The target is a YiaA/YiaB family inner membrane protein from Ottowia sp.

Target sequence: MQNLIRRDSKPWQLQVWASFGIAVTLCVTGLAYLPGQDLDRAFMVMGYLFCLTSAFVLSKFVRDGEAARADGRAADTPMFRWVVWGGFALAMALTAWGLLRMDVNPTYKVFLGVSWLYLITGAFTLAKLLRDRQEADLLEAQLRGRREARAGQD

Starting minibinder: DEEALELMKKEIKVGINAVKAVIKYEETGSEEADKELFKAAIDILGLIPQHIRLQEAQDAEHDNN

Modelled complex:
Amino acid sequence: MQNLIRRDSKPWQLQVWASFGIAVTLCVTGLAYLPGQDLDRAFMVMGYLFCLTSAFVLSKFVRDGEAARADGRAADTPMFRWVVWGGFALAMALTAWGLLRMDVNPTYKVFLGVSWLYLITGAFTLAKLLRDRQEADLLEAQLRGRREARAGQD
Amino acid sequence: DEEALELMKKEIKVGINAVKAVIKYEETGSEEADKELFKAAIDILGLIPQHIRLQEAQDAEHDNN
């Protein structure tokens, strides 16, 4: 029997969501207790969100480029490629700069930096999971539609 | 499957300890709290390679199925 649709296992899906949730919790905790001015905290929150958004956009861009090449469609323009990769690089650089310039305990900086990297790792994994799930759902809908069309012809 | 659940349990334990370490550091500011926060950070750092390795193993299973 041929498998037409592939889905990630339930334990893996749970682990991915748990990892992302834990990463968000650690980042929120670290930023909430961040000593210093509220402006520094606001900048780091915006930096983390910018990095997170850029990671999801980059994940989509890479996935769409692979799908376009597989289908023989034209890839995105070079300008869009630079904007997506440049945006992610800028987000990473700004967040790293803000982290390094803060006048806080070096240990706290290490904690924030590692939590940030963990968040980004979790974001890429979650983005892949969600898009794989979406693709599987779309294929299921297409196959169901074809089956119903054949049944209607009978 | 067992590997995903074991990693999840480890991540939860590390996460809880890290939150406790941040709170203890904020409440006391002692050198002991500083060491605990650093240890928590190192534990989180260790989770990143394990997460990536498990991701690669899951991807390999999909390709073989």

All structures and effects of sequence changes described here are computed predictions, and none is measured.

Trial 1 makes I12V, A41M and N65W in the starting design. Binder Ala41 rests against target Val110 and Phe111, while binder Ile12 and Asn65 only graze target Ile22 and Arg6, respectively. The changes are expected to weaken the complex, so the starting design remains the incumbent, the best so far. The variant cannot be placed reliably on the target. Methionine may be too long for the space alanine fills, but its effect is not isolated.

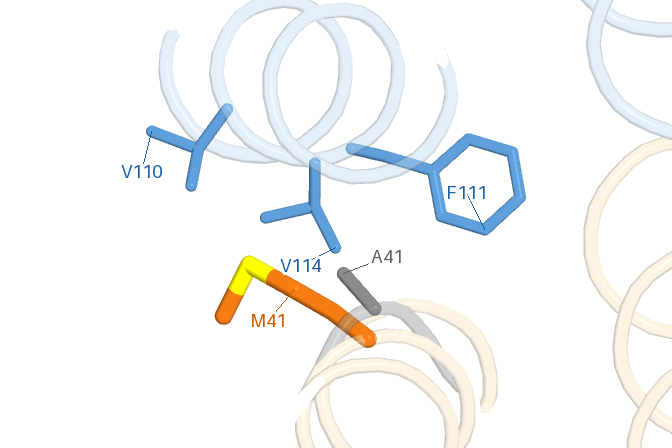
A41M beside target Val110, Phe111 and Val114, with the old side chain gray, the new one orange and target residues blue. In every panel, a dashed line is a polar contact in that particular model; the text follows the consensus of the predictions, so the two can differ.

Trial 2 combines L37F, L54I and Q55L. Binder Leu37 lies against target Thr107, Tyr108 and Phe111, and binder Leu54 and Gln55 both meet target Trp12. Predicted affinity comes out much lower, and the changes are dropped. No dependable bound arrangement emerges. A rigid ring at position 37 might fit poorly among the target's own rings, though there are no contacts to confirm it.

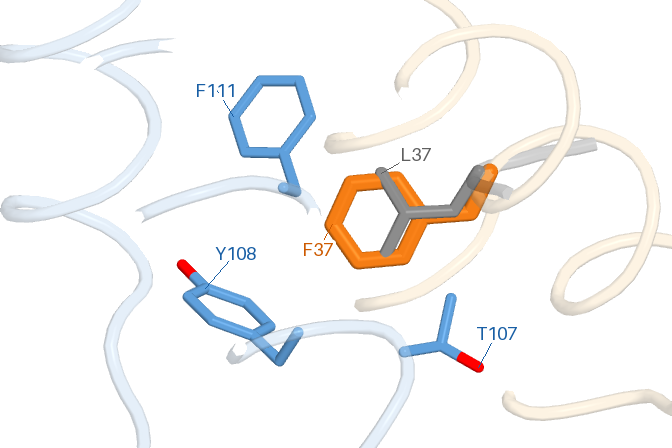
L37F beside target Thr107, Tyr108 and Phe111.

Trial 3 brings D1V, V22M and E26Y. Binder Asp1 hydrogen-bonds to target Ser9 and touches Pro11. Binder Val22 nestles among target Thr29, Tyr33 and Phe111, and binder Glu26 also meets that tyrosine. With these installed, the binder is predicted to be far inferior, and the incumbent stays. Its position on the target is uncertain; larger side chains on successive helical turns could be crowding target Tyr33.

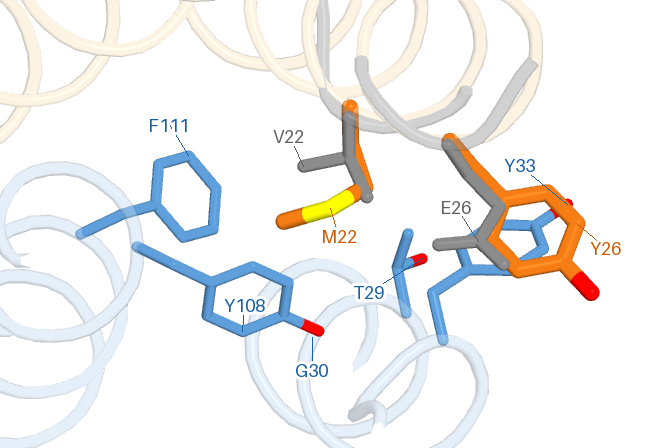
V22M and E26Y near target Thr29, Tyr33 and Phe111.

Trial 4 tests E11M, V22A and L47M. Binder Glu11 hydrogen-bonds to target Gln15, Ser19 and Tyr118, binder Leu47 leans on the same tyrosine, and binder Val22 sits by target Thr29, Tyr33 and Phe111. The set makes for a much worse binder in the prediction and is discarded. Again no convincing complex forms. Methionine cannot replace glutamate's hydrogen bonds and alanine fills less space than valine, so either could contribute.

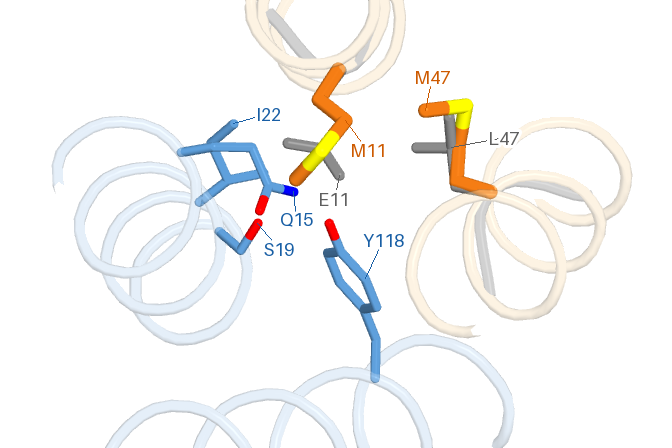
E11M and L47M near target Gln15, Ser19 and Tyr118.

Trial 5 is H51N alone. Binder His51 hydrogen-bonds to target Gln15 and Thr125 and lies against Thr121 and Thr125. The change is expected to leave the complex about as strong as before, and histidine is retained. Asparagine keeps the bond to target Gln15 and exchanges the threonine contacts for a bond to Ser19, which suggests that this polar patch accepts more than one hydrogen-bonding arrangement.

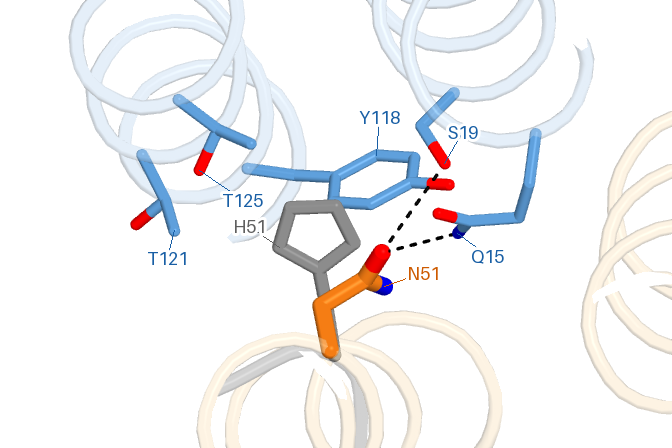
H51N among target Gln15, Ser19, Thr121 and Thr125.

Trial 6 makes D1G, E26H and Q58H. Binder Asp1 engages target Ser9 and Pro11, binder Glu26 touches target Tyr33, and binder Gln58 touches target Trp12. It would seem that predicted affinity is higher, and this design becomes the incumbent. Binder Gly1 only brushes target Pro11, while binder His26 stays on target Tyr33. Binder His58 keeps target Trp12 and also reaches Asp8 with a hydrogen bond. Histidine can both lie against an aromatic ring and donate to a carboxylate, a plausible advantage, although the three changes share the credit.

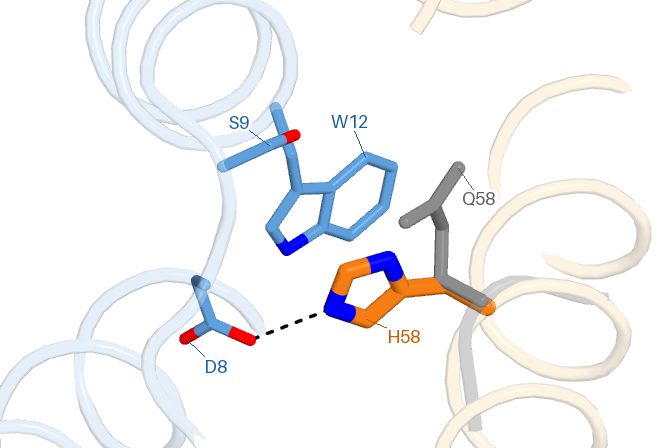
Q58H beside target Asp8, Ser9 and Trp12.

Trial 7 combines I12M, I23V and A41I. Binder Ile12 skims target Ile22, binder Ile23 meets target Tyr33, and binder Ala41 faces target Val110 and Phe111. The resulting binder is modelled as inferior and is not kept. The new residues at 12 and 23 behave like the old. Binder Ile41 adds target Thr107, but binder Ala18 loses target Phe111 and binder Phe38 loses target Thr107, as though the extra bulk pushes its neighbours away.

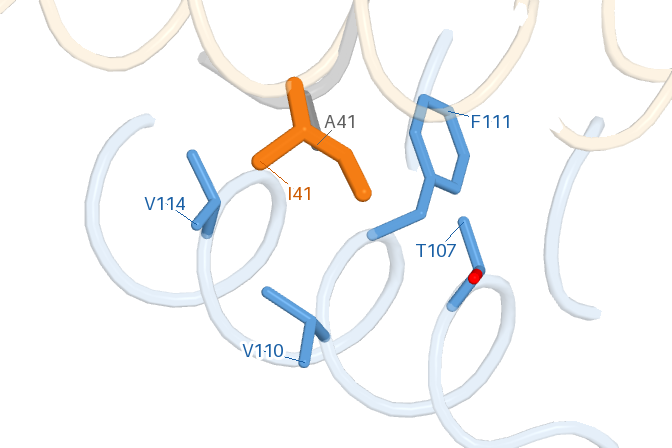
A41I beside target Thr107, Val110 and Phe111.

Trial 8 introduces A41Y, L45G and H58N. Binder Ala41 contacts target Val110 and Phe111, binder Leu45 covers target Val114, and binder His58 engages target Asp8 and Trp12. Together they make for a worse predicted binder, and the incumbent stands. Binder Tyr41 reaches target Thr107, which binder Phe38 again loses. Glycine all but abandons target Val114, while asparagine still bonds to Asp8 and touches Trp12. New contacts elsewhere, including a salt bridge from binder Asp63 to target Arg6, apparently fail to offset crowding at 41 or glycine's poor packing and helix propensity.

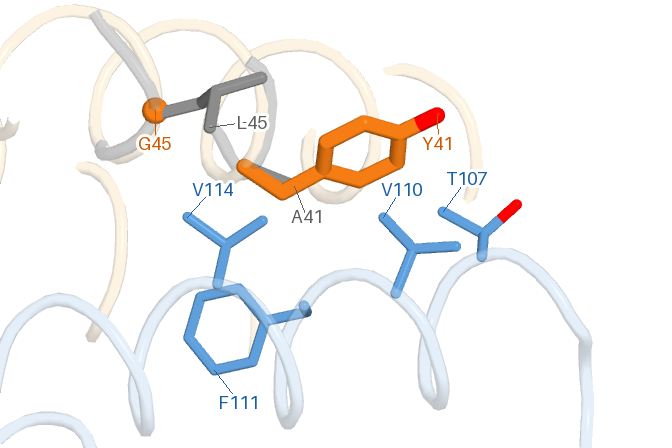
A41Y and L45G near target Thr107, Val110, Phe111 and Val114.

Trial 9 tests E11P, A18I and D63W. Binder Glu11 bonds to target Gln15, Ser19 and Tyr118, binder Ala18 touches target Phe111, and binder Asp63 grazes target Arg6. The changes are expected to weaken the complex greatly and are abandoned. No binding position is predicted with confidence. Proline is a natural suspect, since it removes the polar side chain and interrupts the first helix's backbone hydrogen bonding.

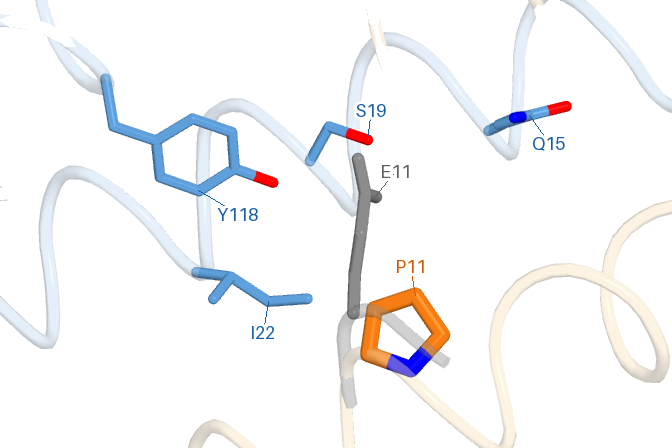
E11P near target Gln15, Ser19 and Tyr118.

Trial 10 makes E11Q, Y25E and Q55P. Binder Glu11 bonds to target Gln15, Ser19 and Tyr118. Binder Tyr25 bonds to target Asn105 and lies against it and Tyr108, and binder Gln55 meets target Trp12. Computed affinity ends up far lower, so none is carried forward. Binder Gln11 touches target Ser19 but makes no hydrogen bonds to the target, and binder Glu25 keeps its bond without the ring's packing. Binder Pro55 contacts target Lys128 instead of Trp12 and may distort the second helix, as binder His58 also loses target Asp8.

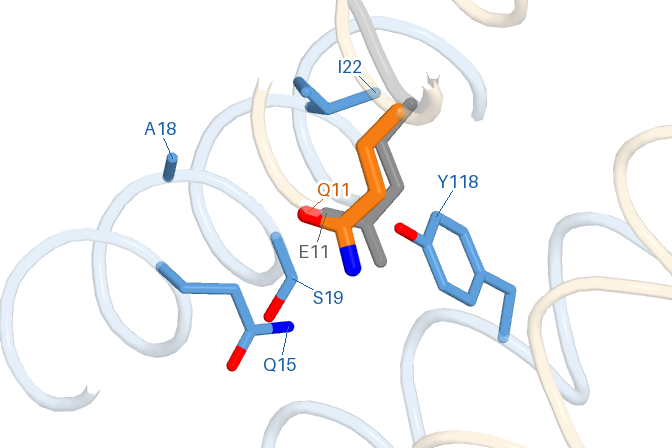
E11Q near target Gln15, Ser19 and Tyr118.

Trial 11 is E11D alone, shortening the binder side chain that bonds to target Gln15, Ser19 and Tyr118. With it installed, the binder is predicted to be superior, and it becomes the incumbent. Aspartate keeps only the bond to target Tyr118. Binder His51 lets go of target Thr125, while binder Ile12 settles onto target Ile22. The shorter acid may let the first helix seat more comfortably, which would matter more than the lost bonds.

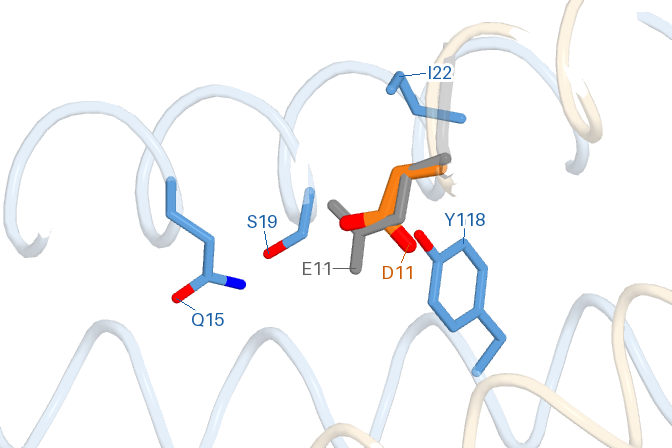
E11D near target Gln15, Ser19, Ile22 and Tyr118.

Trial 12 tests E61A, where binder Glu61 has no lasting contact with the target. The change makes for an essentially unchanged binder in the prediction and is not adopted. Alanine makes no steady contact either, and both residues suit a helix, so the position probably matters little to the interface.

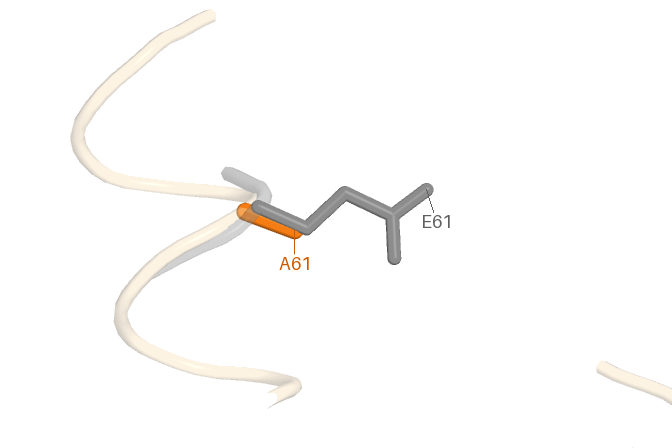
E61A, with no target residue close enough to be drawn.

Trial 13 combines L47T, Q55V and D59V. Binder Leu47 leans on target Tyr118, binder Gln55 meets target Trp12, and binder Asp59 forms a salt bridge with target Lys128. The set is expected to weaken the complex sharply and is dropped. Threonine scarcely reaches target Tyr118, binder Val55 contacts target Thr125 instead of Trp12, and binder Val59 touches the lysine without pairing with its charge. All three new residues branch at the beta carbon, which may also strain the helix.

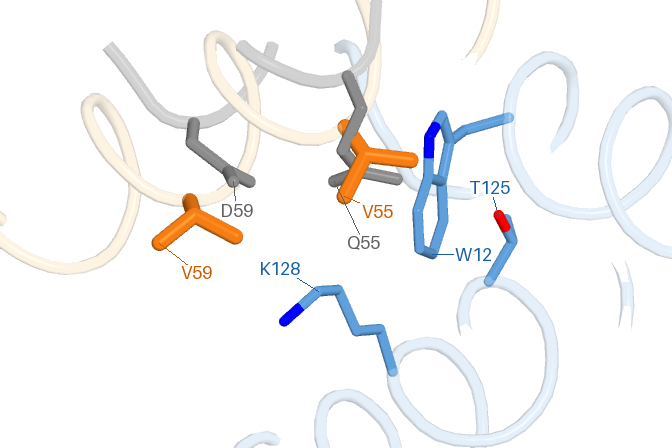
Q55V and D59V near target Trp12, Thr125 and Lys128.

Trial 14 brings G15I, D59E and H62Q. Binder Gly15 lightly touches target Ile22 and Leu26, binder Asp59 pairs with target Lys128, and binder His62 now only brushes target Asp8. It would seem that modelled affinity falls a long way, and the incumbent stays. Glutamate preserves the salt bridge, and glutamine bonds to target Arg6 and Asp8. Binder Ile15 presses on target Ile22, Thr25 and Leu26, while binder Ala4, Leu5 and Ile12 each lose a contact. Filling the space above glycine may lever the first helix out of place.

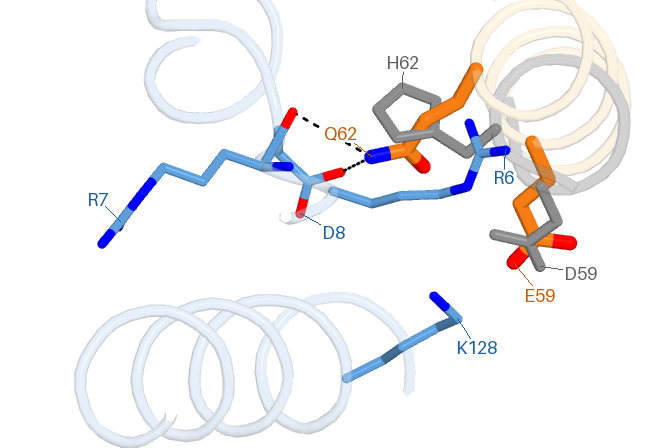
H62Q and D59E near target Arg6, Asp8 and Lys128.

Trial 15 is F38M alone, at a binder residue that rests on target Thr107. The variant is predicted to be a roughly equivalent binder, so phenylalanine stays. Methionine keeps target Thr107 and adds Val110 without evident benefit, suggesting that either a ring or a flexible hydrophobic chain serves here.

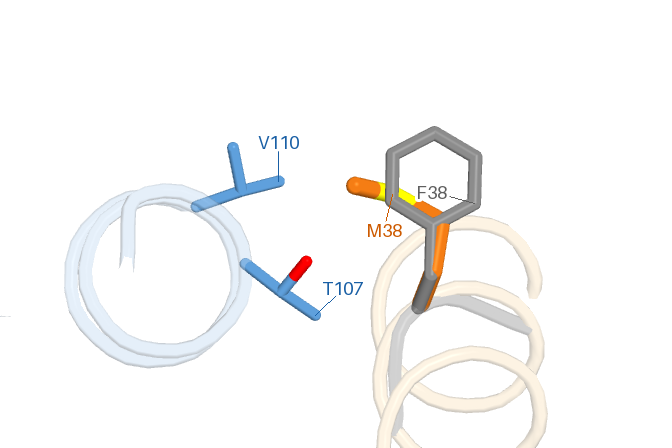
F38M beside target Thr107 and Val110.

Trial 16 makes Q55L, H62Q and D63A. Binder Gln55 meets target Trp12, binder His62 brushes target Asp8, and binder Asp63 has no steady partner. These make for a better predicted binder, the new incumbent. Leucine gives target Trp12 a nonpolar neighbour, binder Gln62 bonds to target Asp8, Lys128 and Asp132, and binder Ala63 stays clear. An amide both donates and accepts hydrogen bonds, which should suit that mixed-charge cluster. No change is isolated, but the setbacks in trials 2 and 14, which include Q55L and H62Q respectively, may well stem from the accompanying changes.

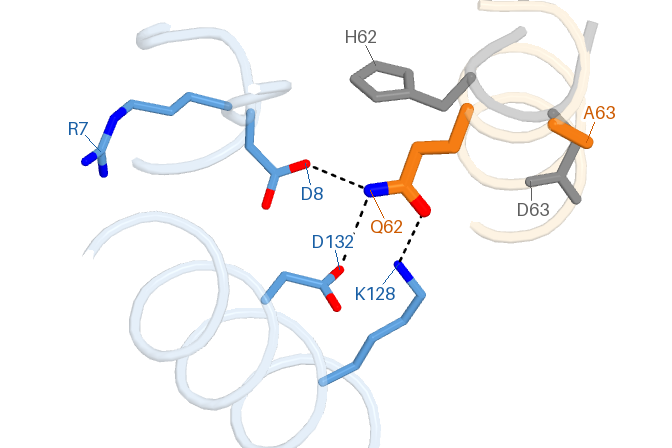
H62Q and D63A near target Asp8, Lys128 and Asp132.

Trial 17 tests M8L, H26V and L37Y. Binder Met8 lies across target Leu14, Gln15 and Ala18, binder His26 meets target Tyr33, and binder Leu37 contacts target Thr107, Tyr108 and Phe111. The changes are expected to weaken the complex substantially and are discarded. Each new residue keeps the old partners, so those contacts do not explain the drop. Binder Ala4, Ile12 and Tyr25 lose some packing, and, as in trial 2, a ring at 37 may be too bulky.

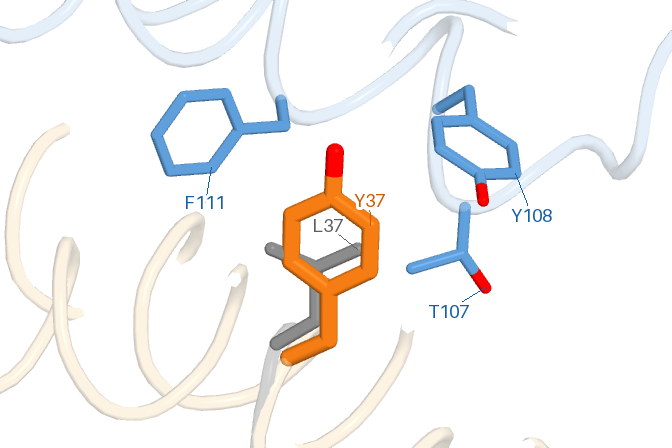
L37Y beside target Thr107, Tyr108 and Phe111.

Trial 18 combines F38Y, I44F and I52T. Binder Phe38 rests on target Thr107, binder Ile44 fits among target Leu26, Phe111, Val114 and Tyr118, and binder Ile52 skims target Thr121. Predicted affinity is left much lower, and the incumbent stands. Tyrosine keeps target Thr107, while threonine has no steady partner. Binder Phe44 loses target Phe111 and Val114, and binder Leu47 loses target Tyr118, suggesting that a flat ring fits this hydrophobic site less well than isoleucine.

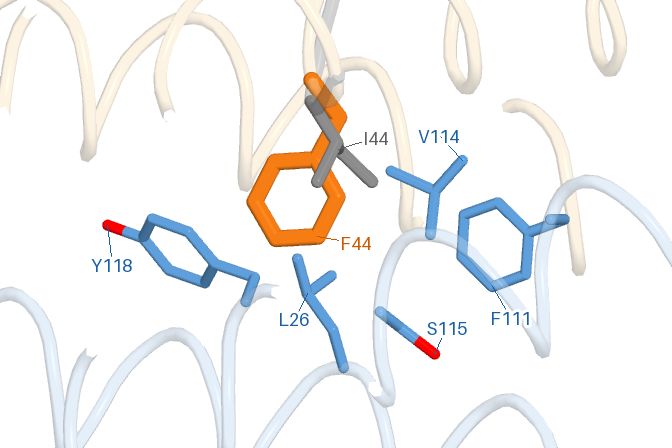
I44F among target Leu26, Phe111, Val114 and Tyr118.

Trial 19 is D11Q alone, replacing the binder aspartate that bonds to target Tyr118. With it installed, the binder is predicted to be far inferior, and aspartate stays. Glutamine bonds to target Gln15, Ser19 and Tyr118, much as glutamate does, yet binder Ile12 loses target Ile22 and binder Gln62 loses its bond to target Asp132. Extra hydrogen bonds evidently guarantee nothing. A short side chain, and possibly a negative charge, seem to suit this site.

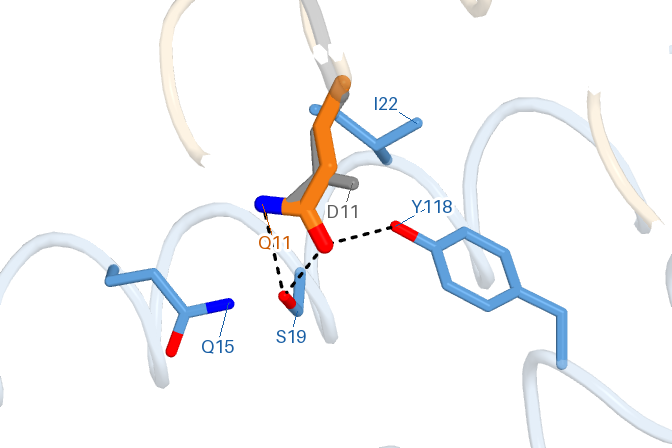
D11Q near target Gln15, Ser19, Ile22 and Tyr118.

The best design overall comes from trial 16 and carries D1G, E11D, E26H, Q55L, Q58H, H62Q and D63A. It is predicted to bind far better than the starting design, with a confidently modelled interface.

Final sequence: GEEALELMKKDIKVGINAVKAVIKYHETGSEEADKELFKAAIDILGLIPQHIRLLEAHDAEQANN

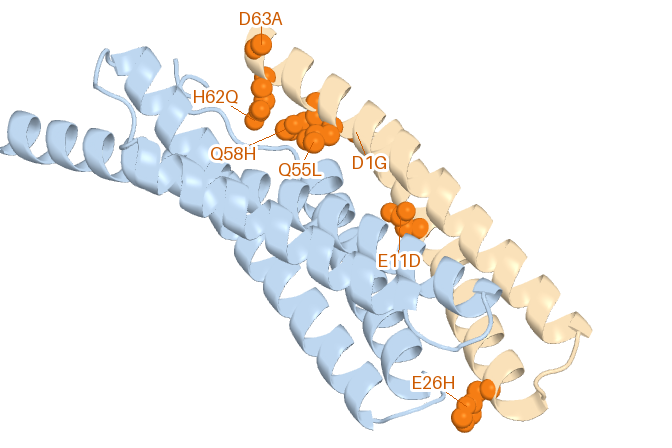
The whole final complex, target pale blue and binder pale orange, with side chains that differ from the start as orange spheres.

The predictions favor two intact helices with closely fitted nonpolar side chains. Binder Val22, Leu37 and Ile44 gather around target Phe111, alongside small residues at 18 and 41, while binder Leu47 and Ile48 cover target Tyr118. The best design also has binder Met8 against target Leu14, and binder Tyr25 against target Asn105 and Tyr108, with binder Asp34 bonding to target Asn105 and Thr107. The clearest single preference is aspartate at binder position 11, bonded to target Tyr118.

Toward the binder's C-terminus, the predictions favor Leu55 and His58 against target Trp12, an acid at 59 for target Lys128, and Gln62 among target Asp8, Lys128 and Asp132, although these preferences rest on grouped changes. Binder positions 38, 51 and 61 tolerate methionine, asparagine and alanine, respectively. Glutamine at 11 is disfavored on its own. Combined changes also argue against enlarging binder positions 15 and 41, putting aromatic rings at 37 or 44, and adding proline or several beta-branched residues to the helices.